Target, an antibiotic biosynthesis monooxygenase from Actinomycetes: MIVRMWEATIAPGRYDEAVEWVRRDLVKRALFTAGCMAAEILVHEGSPASVVLLTRWDVAPVFAEGPPDGMFVRARAQHLQTLRPDIA

Starting binder, a nanobody: QVQLQESGGGLVQAGGSLRLSCTYSGQIYSNDSLGWFRQAPGKERETVATIDVGPGTTQYADAVKGRFTISRDNAKDTVYLEMNSLKPEDTAVYYCASTEYSPGGRAKLNWGQGTQVTVSS

Structure prediction before any mutation:
């Protein structure tokens, strides 16, 4: 199980637009990509505001978020392995 | 949880037509999407067509554009895939899927069991 963590800082004044794009466009595209098993959106409504998309994959993802120009100040992705807490 | 059941698969000659049906039980909301996927032996599962429940917007893989049509009958809780001008390359198990959004914020797909489509040359 691989978790892709995409995290992005939202451009000032574009919070509602950015979150709606993540909900309506990005999550759907991720879920319909081969190997994607689940998606979860996390937000921080601060100054600056930010969004995290967690996607869970049964194979290494071949996926790009492709945000619209100017919607985010910065973004990055990393792949994480799940660690089972019940294994010593 | 939404349950999905595909039907309508079978053997068809190249150039022929076939209509797949997917009946779903459970609640489907306006922010959900439904889709058809396929997997040929030894290949990854790929998206064939999707339909958004609320706006009715459809999308298709390039390989099937102009030949396949996705549609939904809300009164019958059924999504269809009309497949025309079938080619041997369309041979695969076809799966229906729907989006599911959990109260805890997780989104996933619910999958049907699949129906075999075989296109002979």
């Amino acid at each position: 199980m691989i978790v892709r963590m995409w995290e992005a800082t939202i451009a000032p004044g574009r919070y509602d637009e950015a979150v709606e794009w993540v909900r309506r466009d990005l999550v759907k595209r991720a879920l319909f990509t081969a190997g994607c098993m689940a998606a979860e959106i996390l937000v921080h409504e601060g100054s600056p505001a930010s969004v995290v998309l967690l996607t869970r994959w049964d194979v290494a993802p071949v996926f790009a978020e492709g945000p619209p120009d100017g919607m985010f100040v910065r973004a990055r992705a990393q792949h994480l392995q799940t660690l089972r807490p019940d294994i010593a | 949880q939404v349950q999905l059941q595909e039907s309508g698969g079978g053997l068809v000659q190249a150039g022929g037509s076939l209509r797949l049906s997917c009946t779903y039980s459970g609640q489907i909301y306006s922010n959900d999407s439904l889709g058809w996927f396929r997997q040929a032996p030894g290949k990854e599962r790929e998206t064939v067509a999707t339909i958004d429940v609320g706006p009715g917007t459809t999308q298709y893989a390039d390989a099937v554009k102009g030949r396949f049509t996705i549609s939904r009958d809300n009164a019958k809780d059924t999504v269809y895939l009309e497949m025309n001008s079938l080619k041997p390359e369309d041979t695969a198990v076809y799966y229906c899927a729907s989006t599911e959004y959990s109260p805890g914020g997780r989104a996933k797909l619910n999958w049907g069991q699949g129906t075999q489509v075989t296109v002979s040359s």

The site combined a helical stretch of the target, including Lys28, Leu31 and Phe32, with a strand running through Ala38 to Ile41. Residues are numbered sequentially along each chain, without an antibody scheme. Every structure and binding outcome here was computed, not measured.

At the start, binder Ser33, Phe37, Thr50 and Leu109 surrounded target Phe32, and binder Thr47 hydrogen-bonded to its backbone. Binder Asp52 formed a salt bridge with target Lys28, while CDR3 lay against the strand. Each mutant was built on the best design so far, the baseline, and compared with it.

## Mutant 1: position 107

Carrying Ala107 to Phe in CDR3, the nanobody was predicted to bind more weakly than the baseline. The alanine had rested against target Ala39 and shared a backbone hydrogen bond with it. The mutant had no reliable pose, so the cause was unclear.

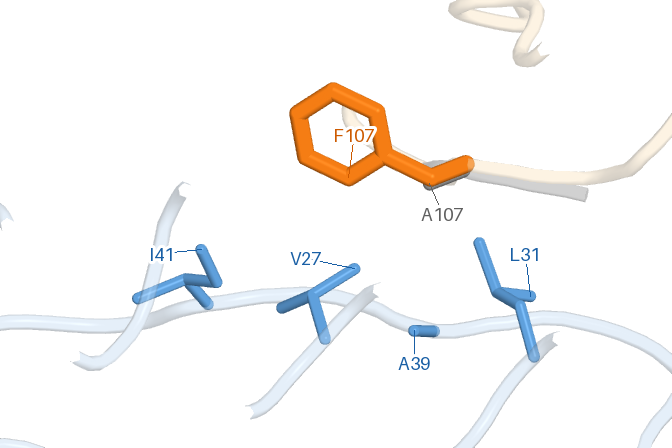
Ala107 to Phe near target Val27, Leu31, Ala39 and Ile41, with the old side chain gray, the new orange and the target blue. In every panel, a dashed line is a polar contact in that particular model; only those that persist from model to model count as bonds in the text.

## Mutant 2: positions 106 and 107

Arg106 to Asp and Ala107 to Lys were evaluated together and greatly hurt predicted binding. Arg106 had touched target Ala38, close to the like charge of target Arg56. Reversing the charge might have eased that repulsion, but the pair also put lysine against nonpolar target Ala39, and no dependable complex emerged.

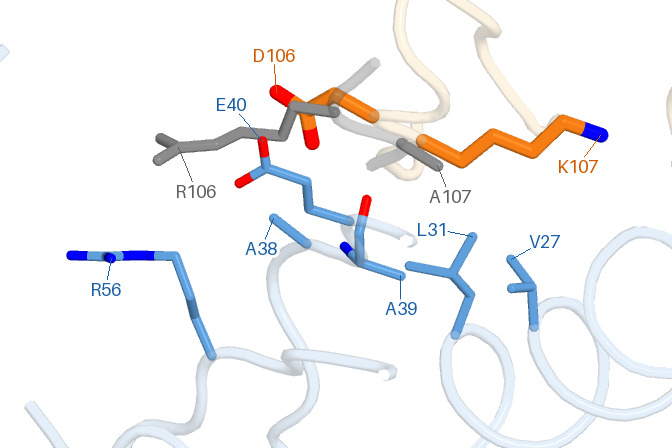
Arg106 to Asp and Ala107 to Lys near target Ala38, Ala39, Glu40 and Arg56.

## Mutant 3: positions 33 and 109

Ser33 to Gly in CDR1, with Leu109 to Tyr in CDR3, strongly disfavored modelled binding. Both original residues had contacted target Phe32, and the leucine also met target Leu31. The pose became uncertain, perhaps because one swap removed packing while the other added bulk.

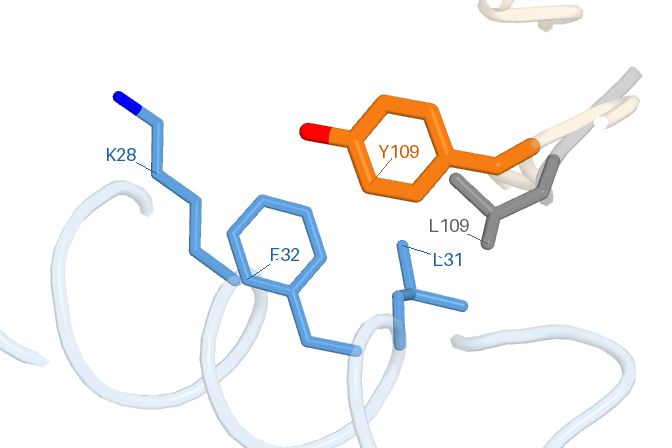
Leu109 to Tyr beside target Lys28, Leu31 and Phe32.

## Mutant 4: position 104

With Gly104 to Pro in CDR3, the binder was expected to be weaker. The glycine had grazed target Glu40, whereas proline made no lasting contact. Binder Gly105 gained a backbone hydrogen bond to target Ile41, and binder Arg106 moved from target Ala38 and Arg56 to Glu40. Proline's restricted backbone may have reshaped the loop unhelpfully.

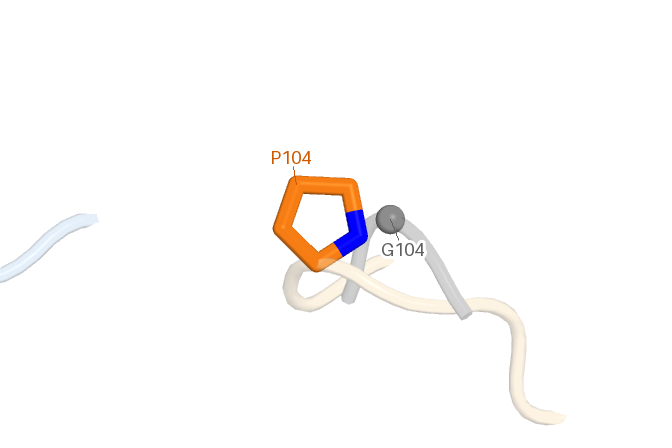
Gly104 to Pro, with the old binder laid onto the new pose.

## Mutant 5: positions 34 and 50

Leu34 to Ala in CDR1 and Thr50 to Val in CDR2 together greatly helped predicted binding, and both entered the baseline. Ala34 brushed target Phe32, which the leucine had not steadily reached. Val50 kept the threonine's contact with that ring but replaced a hydroxyl with a methyl. A greasier or better-fitting pocket was plausible, though neither swap was tested alone.

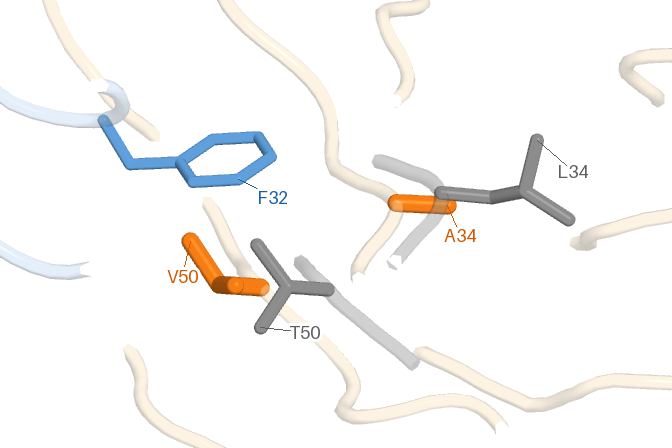
Leu34 to Ala and Thr50 to Val around target Phe32.

## Mutant 6: position 102

Ser102 to Arg in CDR3 disfavored computed binding, leaving the baseline in place. Neither residue held a contact with the target. Binder Gly105 gained the backbone bond to target Ile41 while binder Arg106 left target Ala38, suggesting an indirect effect on the loop.

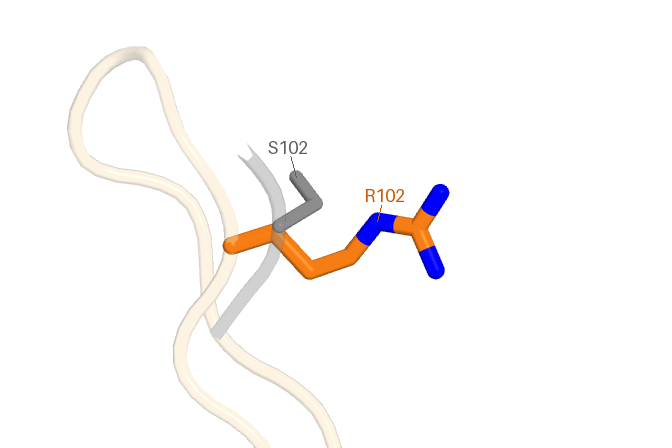
Ser102 to Arg, with no target residue close enough to draw.

## Mutant 7: positions 31, 33, 50 and 101

Carrying Asn31 to Leu, Ser33 to Ala, Val50 to Thr and Tyr101 to Leu, the binder was predicted to be far weaker. Binder positions 33 and 50 kept their packing, but position 31 lost a backbone hydrogen bond to target Lys28, and position 101 lost a light touch on it. Binder Thr99 also left target Phe32. No single swap could be blamed.

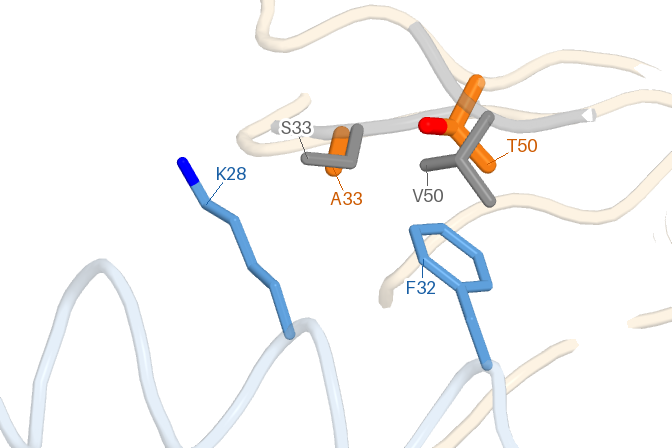
Ser33 to Ala and Val50 to Thr beside target Lys28 and Phe32.

## Mutant 8: position 33

Ser33 to Gln was evaluated alone and badly hurt predicted binding. The serine had fitted against target Lys28 and Phe32, and the mutant lacked a trustworthy pose. Glutamine was probably too long for that space.

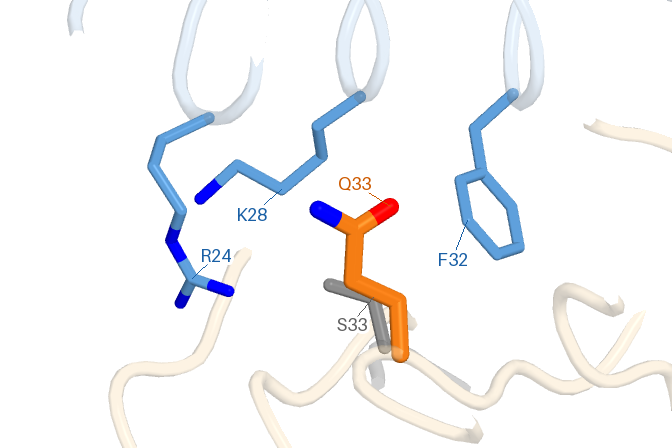
Ser33 to Gln near target Arg24, Lys28 and Phe32.

## Mutant 9: positions 33 and 109

Ser33 to Ile with Leu109 to Ile strongly disfavored modelled binding, and the binder could not be placed reliably. Both positions had lined the pocket for target Phe32. Isoleucine branches close to the backbone and may have crowded the ring from either side, despite being nonpolar.

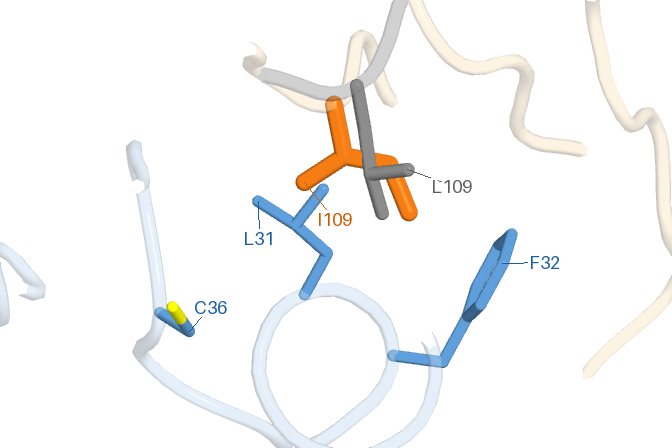
Leu109 to Ile near target Leu31, Phe32 and Cys36.

## Mutant 10: positions 32, 35, 105 and 109

With Asp32 to Glu, Gly35 to Asn, Gly105 to Lys and Leu109 to Gly, the binder was expected to be much weaker. The first three had only skimmed the target, at Lys28, Phe32 and the strand respectively. Removing the leucine's cover over target Leu31 and Phe32 was one likely cost, but four swaps and an uncertain pose left the cause open.

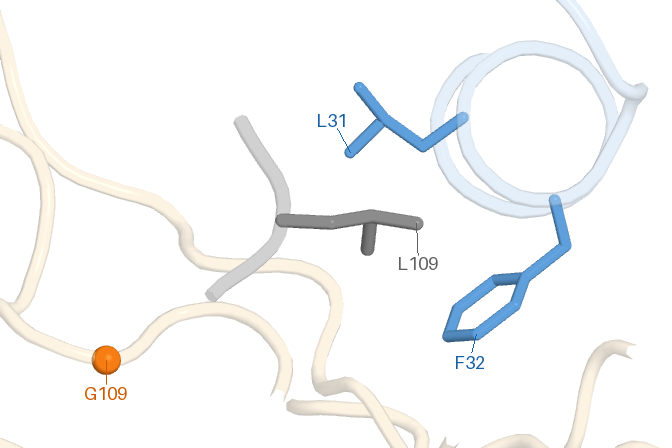
Leu109 to Gly by target Leu31 and Phe32, with the mutant laid onto the earlier pose.

## Mutant 11: positions 33, 50, 102 and 107

Ser33 to Ala, Val50 to Arg, Ser102 to Arg and Ala107 to Phe together helped predicted binding, and all four joined the baseline. Ala33 and Arg50 kept their packing on target Phe32, the arginine perhaps through its long, partly nonpolar side chain. Arg102 remained out of contact.

Phe107 kept the backbone bond to target Ala39 and now packed against that residue, Val27 and Ile41, a nonpolar patch suited to an aromatic ring. Binder Gly105 bonded to the backbone of target Ile41. Binder Arg106 left target Ala38 and the repulsive Arg56, while binder Thr99 lost target Phe32. Phe107 and Arg102 had each scored as setbacks alone on earlier baselines, so their effects apparently depended on context.

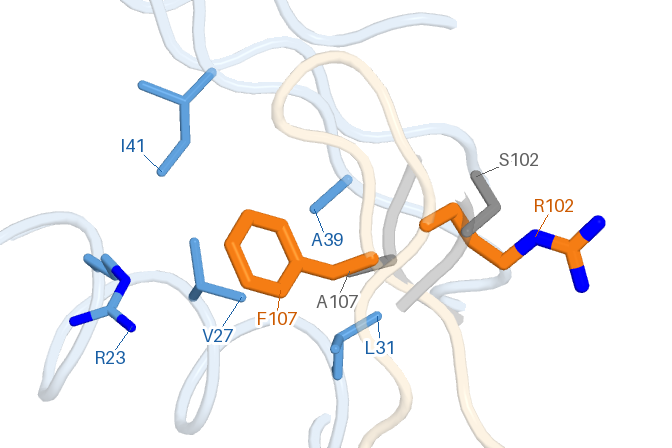
Ala107 to Phe and Ser102 to Arg, with target Arg23, Val27, Leu31, Ala39 and Ile41.

## Mutant 12: position 55

Pro55 to Gly in CDR2 had an essentially neutral influence on computed binding and was not kept. Neither residue engaged the target steadily, and the extra flexibility seemed to matter little.

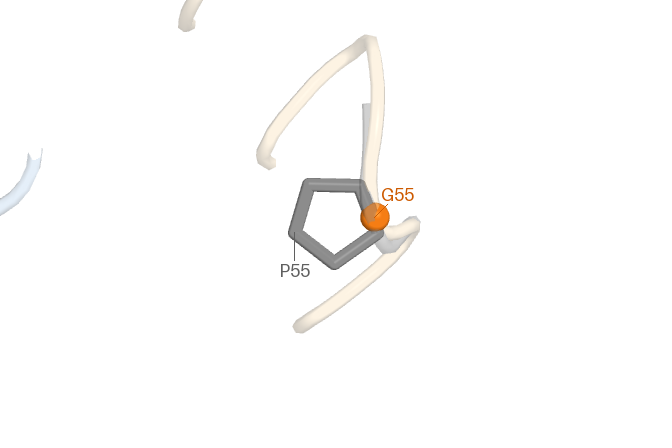
Pro55 to Gly, with no target residue within drawing range.

## Mutant 13: position 31

Carrying Asn31 to Asp, the binder was predicted to be about as strong as the baseline, which stayed. Aspartate kept the backbone bond to target Lys28 and exchanged packing on target Arg24 for salt bridges with Arg23 and Arg24. The cost of stripping water from those charges may have offset their attraction.

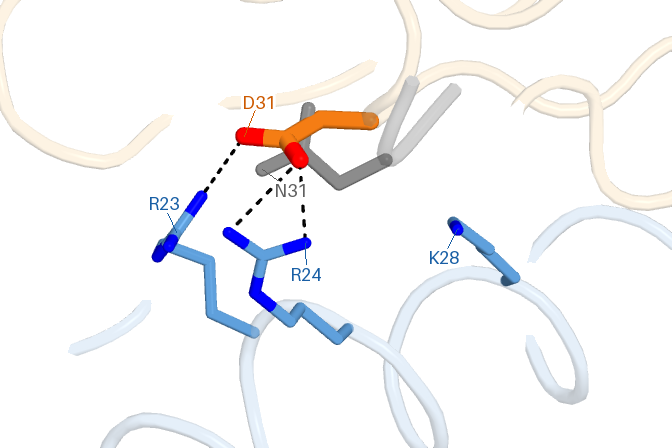
Asn31 to Asp near target Arg23, Arg24 and Lys28.

## Mutant 14: position 35

Gly35 to Val in CDR1 was evaluated and severely hurt predicted binding, leaving no credible pose. The glycine had only just touched target Phe32, so its value probably lay in leaving room for the ring.

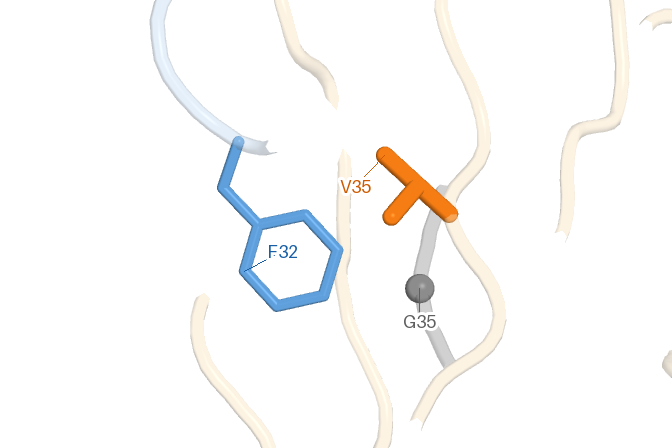
Gly35 to Val beside target Phe32.

## Mutant 15: positions 50 and 106

Arg50 to Leu with Arg106 to Asn strongly disfavored modelled binding. The arginines had lain against target Phe32 and Glu40 respectively, and the mutant's pose was unreliable. Either a poorer fit at the ring or the loss of positive charge beside the glutamate could have contributed.

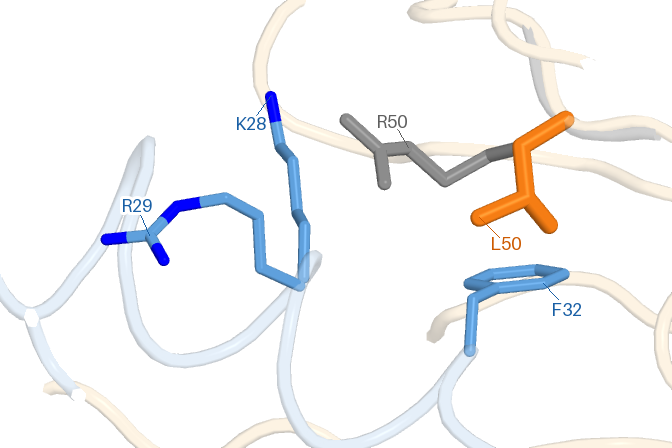
Arg50 to Leu near target Lys28, Arg29 and Phe32, with the mutant laid onto the earlier pose.

## Mutant 16: position 103

With Pro103 to Gly in CDR3, the binder was expected to be stronger, and it became the baseline. Neither residue made steady target contact, but binder Thr99 now packed against target Leu31 and Phe32. A freer backbone may have let the loop settle onto the helix.

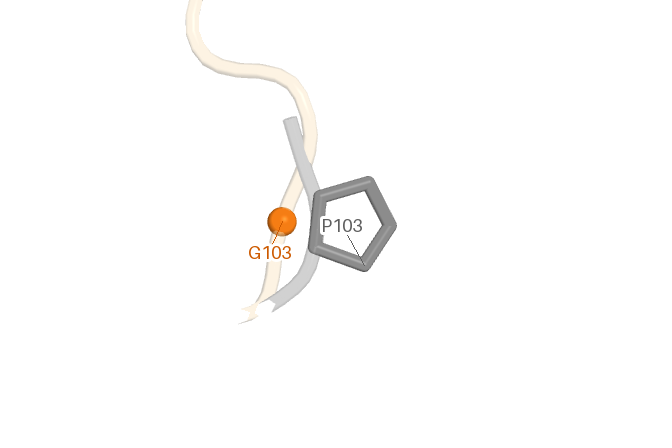
Pro103 to Gly, with no target residue near enough to show.

## Mutant 17: positions 105 and 107

Gly105 to Leu and Phe107 to Tyr together hurt predicted binding. Leu105 kept the backbone bond to target Ile41 and added packing there, while Tyr107 preserved the phenylalanine's contacts. However, binder Thr99 lost target Leu31 and Phe32, suggesting that the loop had shifted.

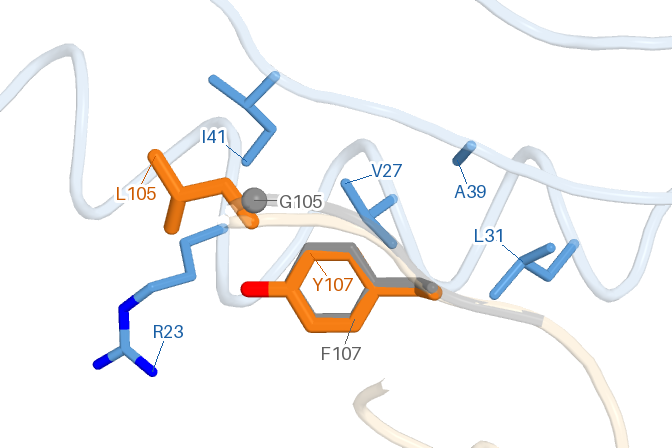
Gly105 to Leu and Phe107 to Tyr near target Val27, Ala39 and Ile41.

## Mutant 18: positions 98 and 105

Ser98 to Ala with Gly105 to Asp, both in CDR3, strongly disfavored computed binding. Position 98 still grazed target Phe32. Asp105 kept its backbone bond, packed against target Ile41 and formed a salt bridge with target Arg23. These gains apparently did not make up for binder Ala97 and Thr99 leaving target Phe32, and Thr99 also leaving target Leu31.

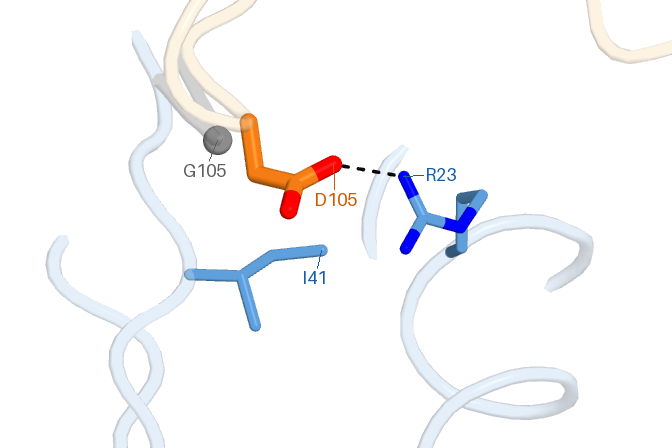
Gly105 to Asp between target Arg23 and Ile41.

## Mutant 19: position 105

Carrying Gly105 to Asn alone, the binder was predicted to be weaker. Asparagine kept the backbone bond, packed against target Ile41 and hydrogen-bonded to target Arg23, yet binder Ala97 and Thr99 lost the same contacts as with aspartate. A side chain here seemed to draw CDR3 away from target Leu31 and Phe32.

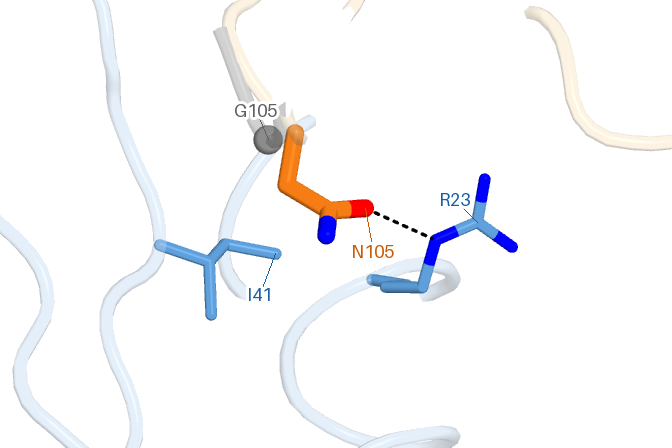
Gly105 to Asn beside target Arg23 and Ile41.

## The resulting design

The best design was mutant 16: QVQLQESGGGLVQAGGSLRLSCTYSGQIYSNDAAGWFRQAPGKERETVARIDVGPGTTQYADAVKGRFTISRDNAKDTVYLEMNSLKPEDTAVYYCASTEYRGGGRFKLNWGQGTQVTVSS

It carried Ala33, Ala34, Arg50, Arg102, Gly103 and Phe107. Its modelled interface was confident, and its predicted binding was far better than at the start.

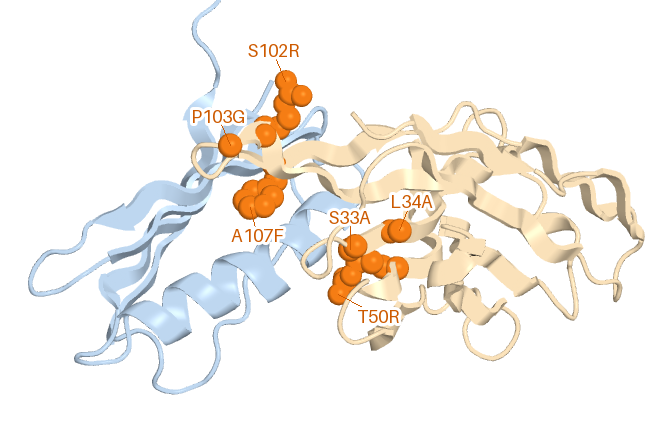
The final complex, with the target pale blue, the binder pale orange and side chains differing from the start as orange spheres.

## What the target wants

The predictions favored a close enclosure of target Phe32 by binder Ala33, Phe37, Thr47, Arg50, Ala97, Thr99 and Leu109, with the last two also covering target Leu31. They favored a small residue at binder position 33 and glycine at 35. Every mutant replacing Leu109 fared far worse, although each carried other swaps. Position 50 accommodated valine or arginine, and position 31 accepted asparagine or aspartate beside the target's basic residues.

Along the target strand, the favored arrangement had binder Gly105 and Phe107 making backbone bonds to Ile41 and Ala39, the Phe107 ring against target Val27 and Ile41, and binder Arg106 beside target Glu40. Glycine was preferred to proline at binder positions 103 and 104. The predictions argued against crowding the Phe32 pocket, and against adding a side chain at position 105, whose new contacts came with lost packing on target Leu31 and Phe32.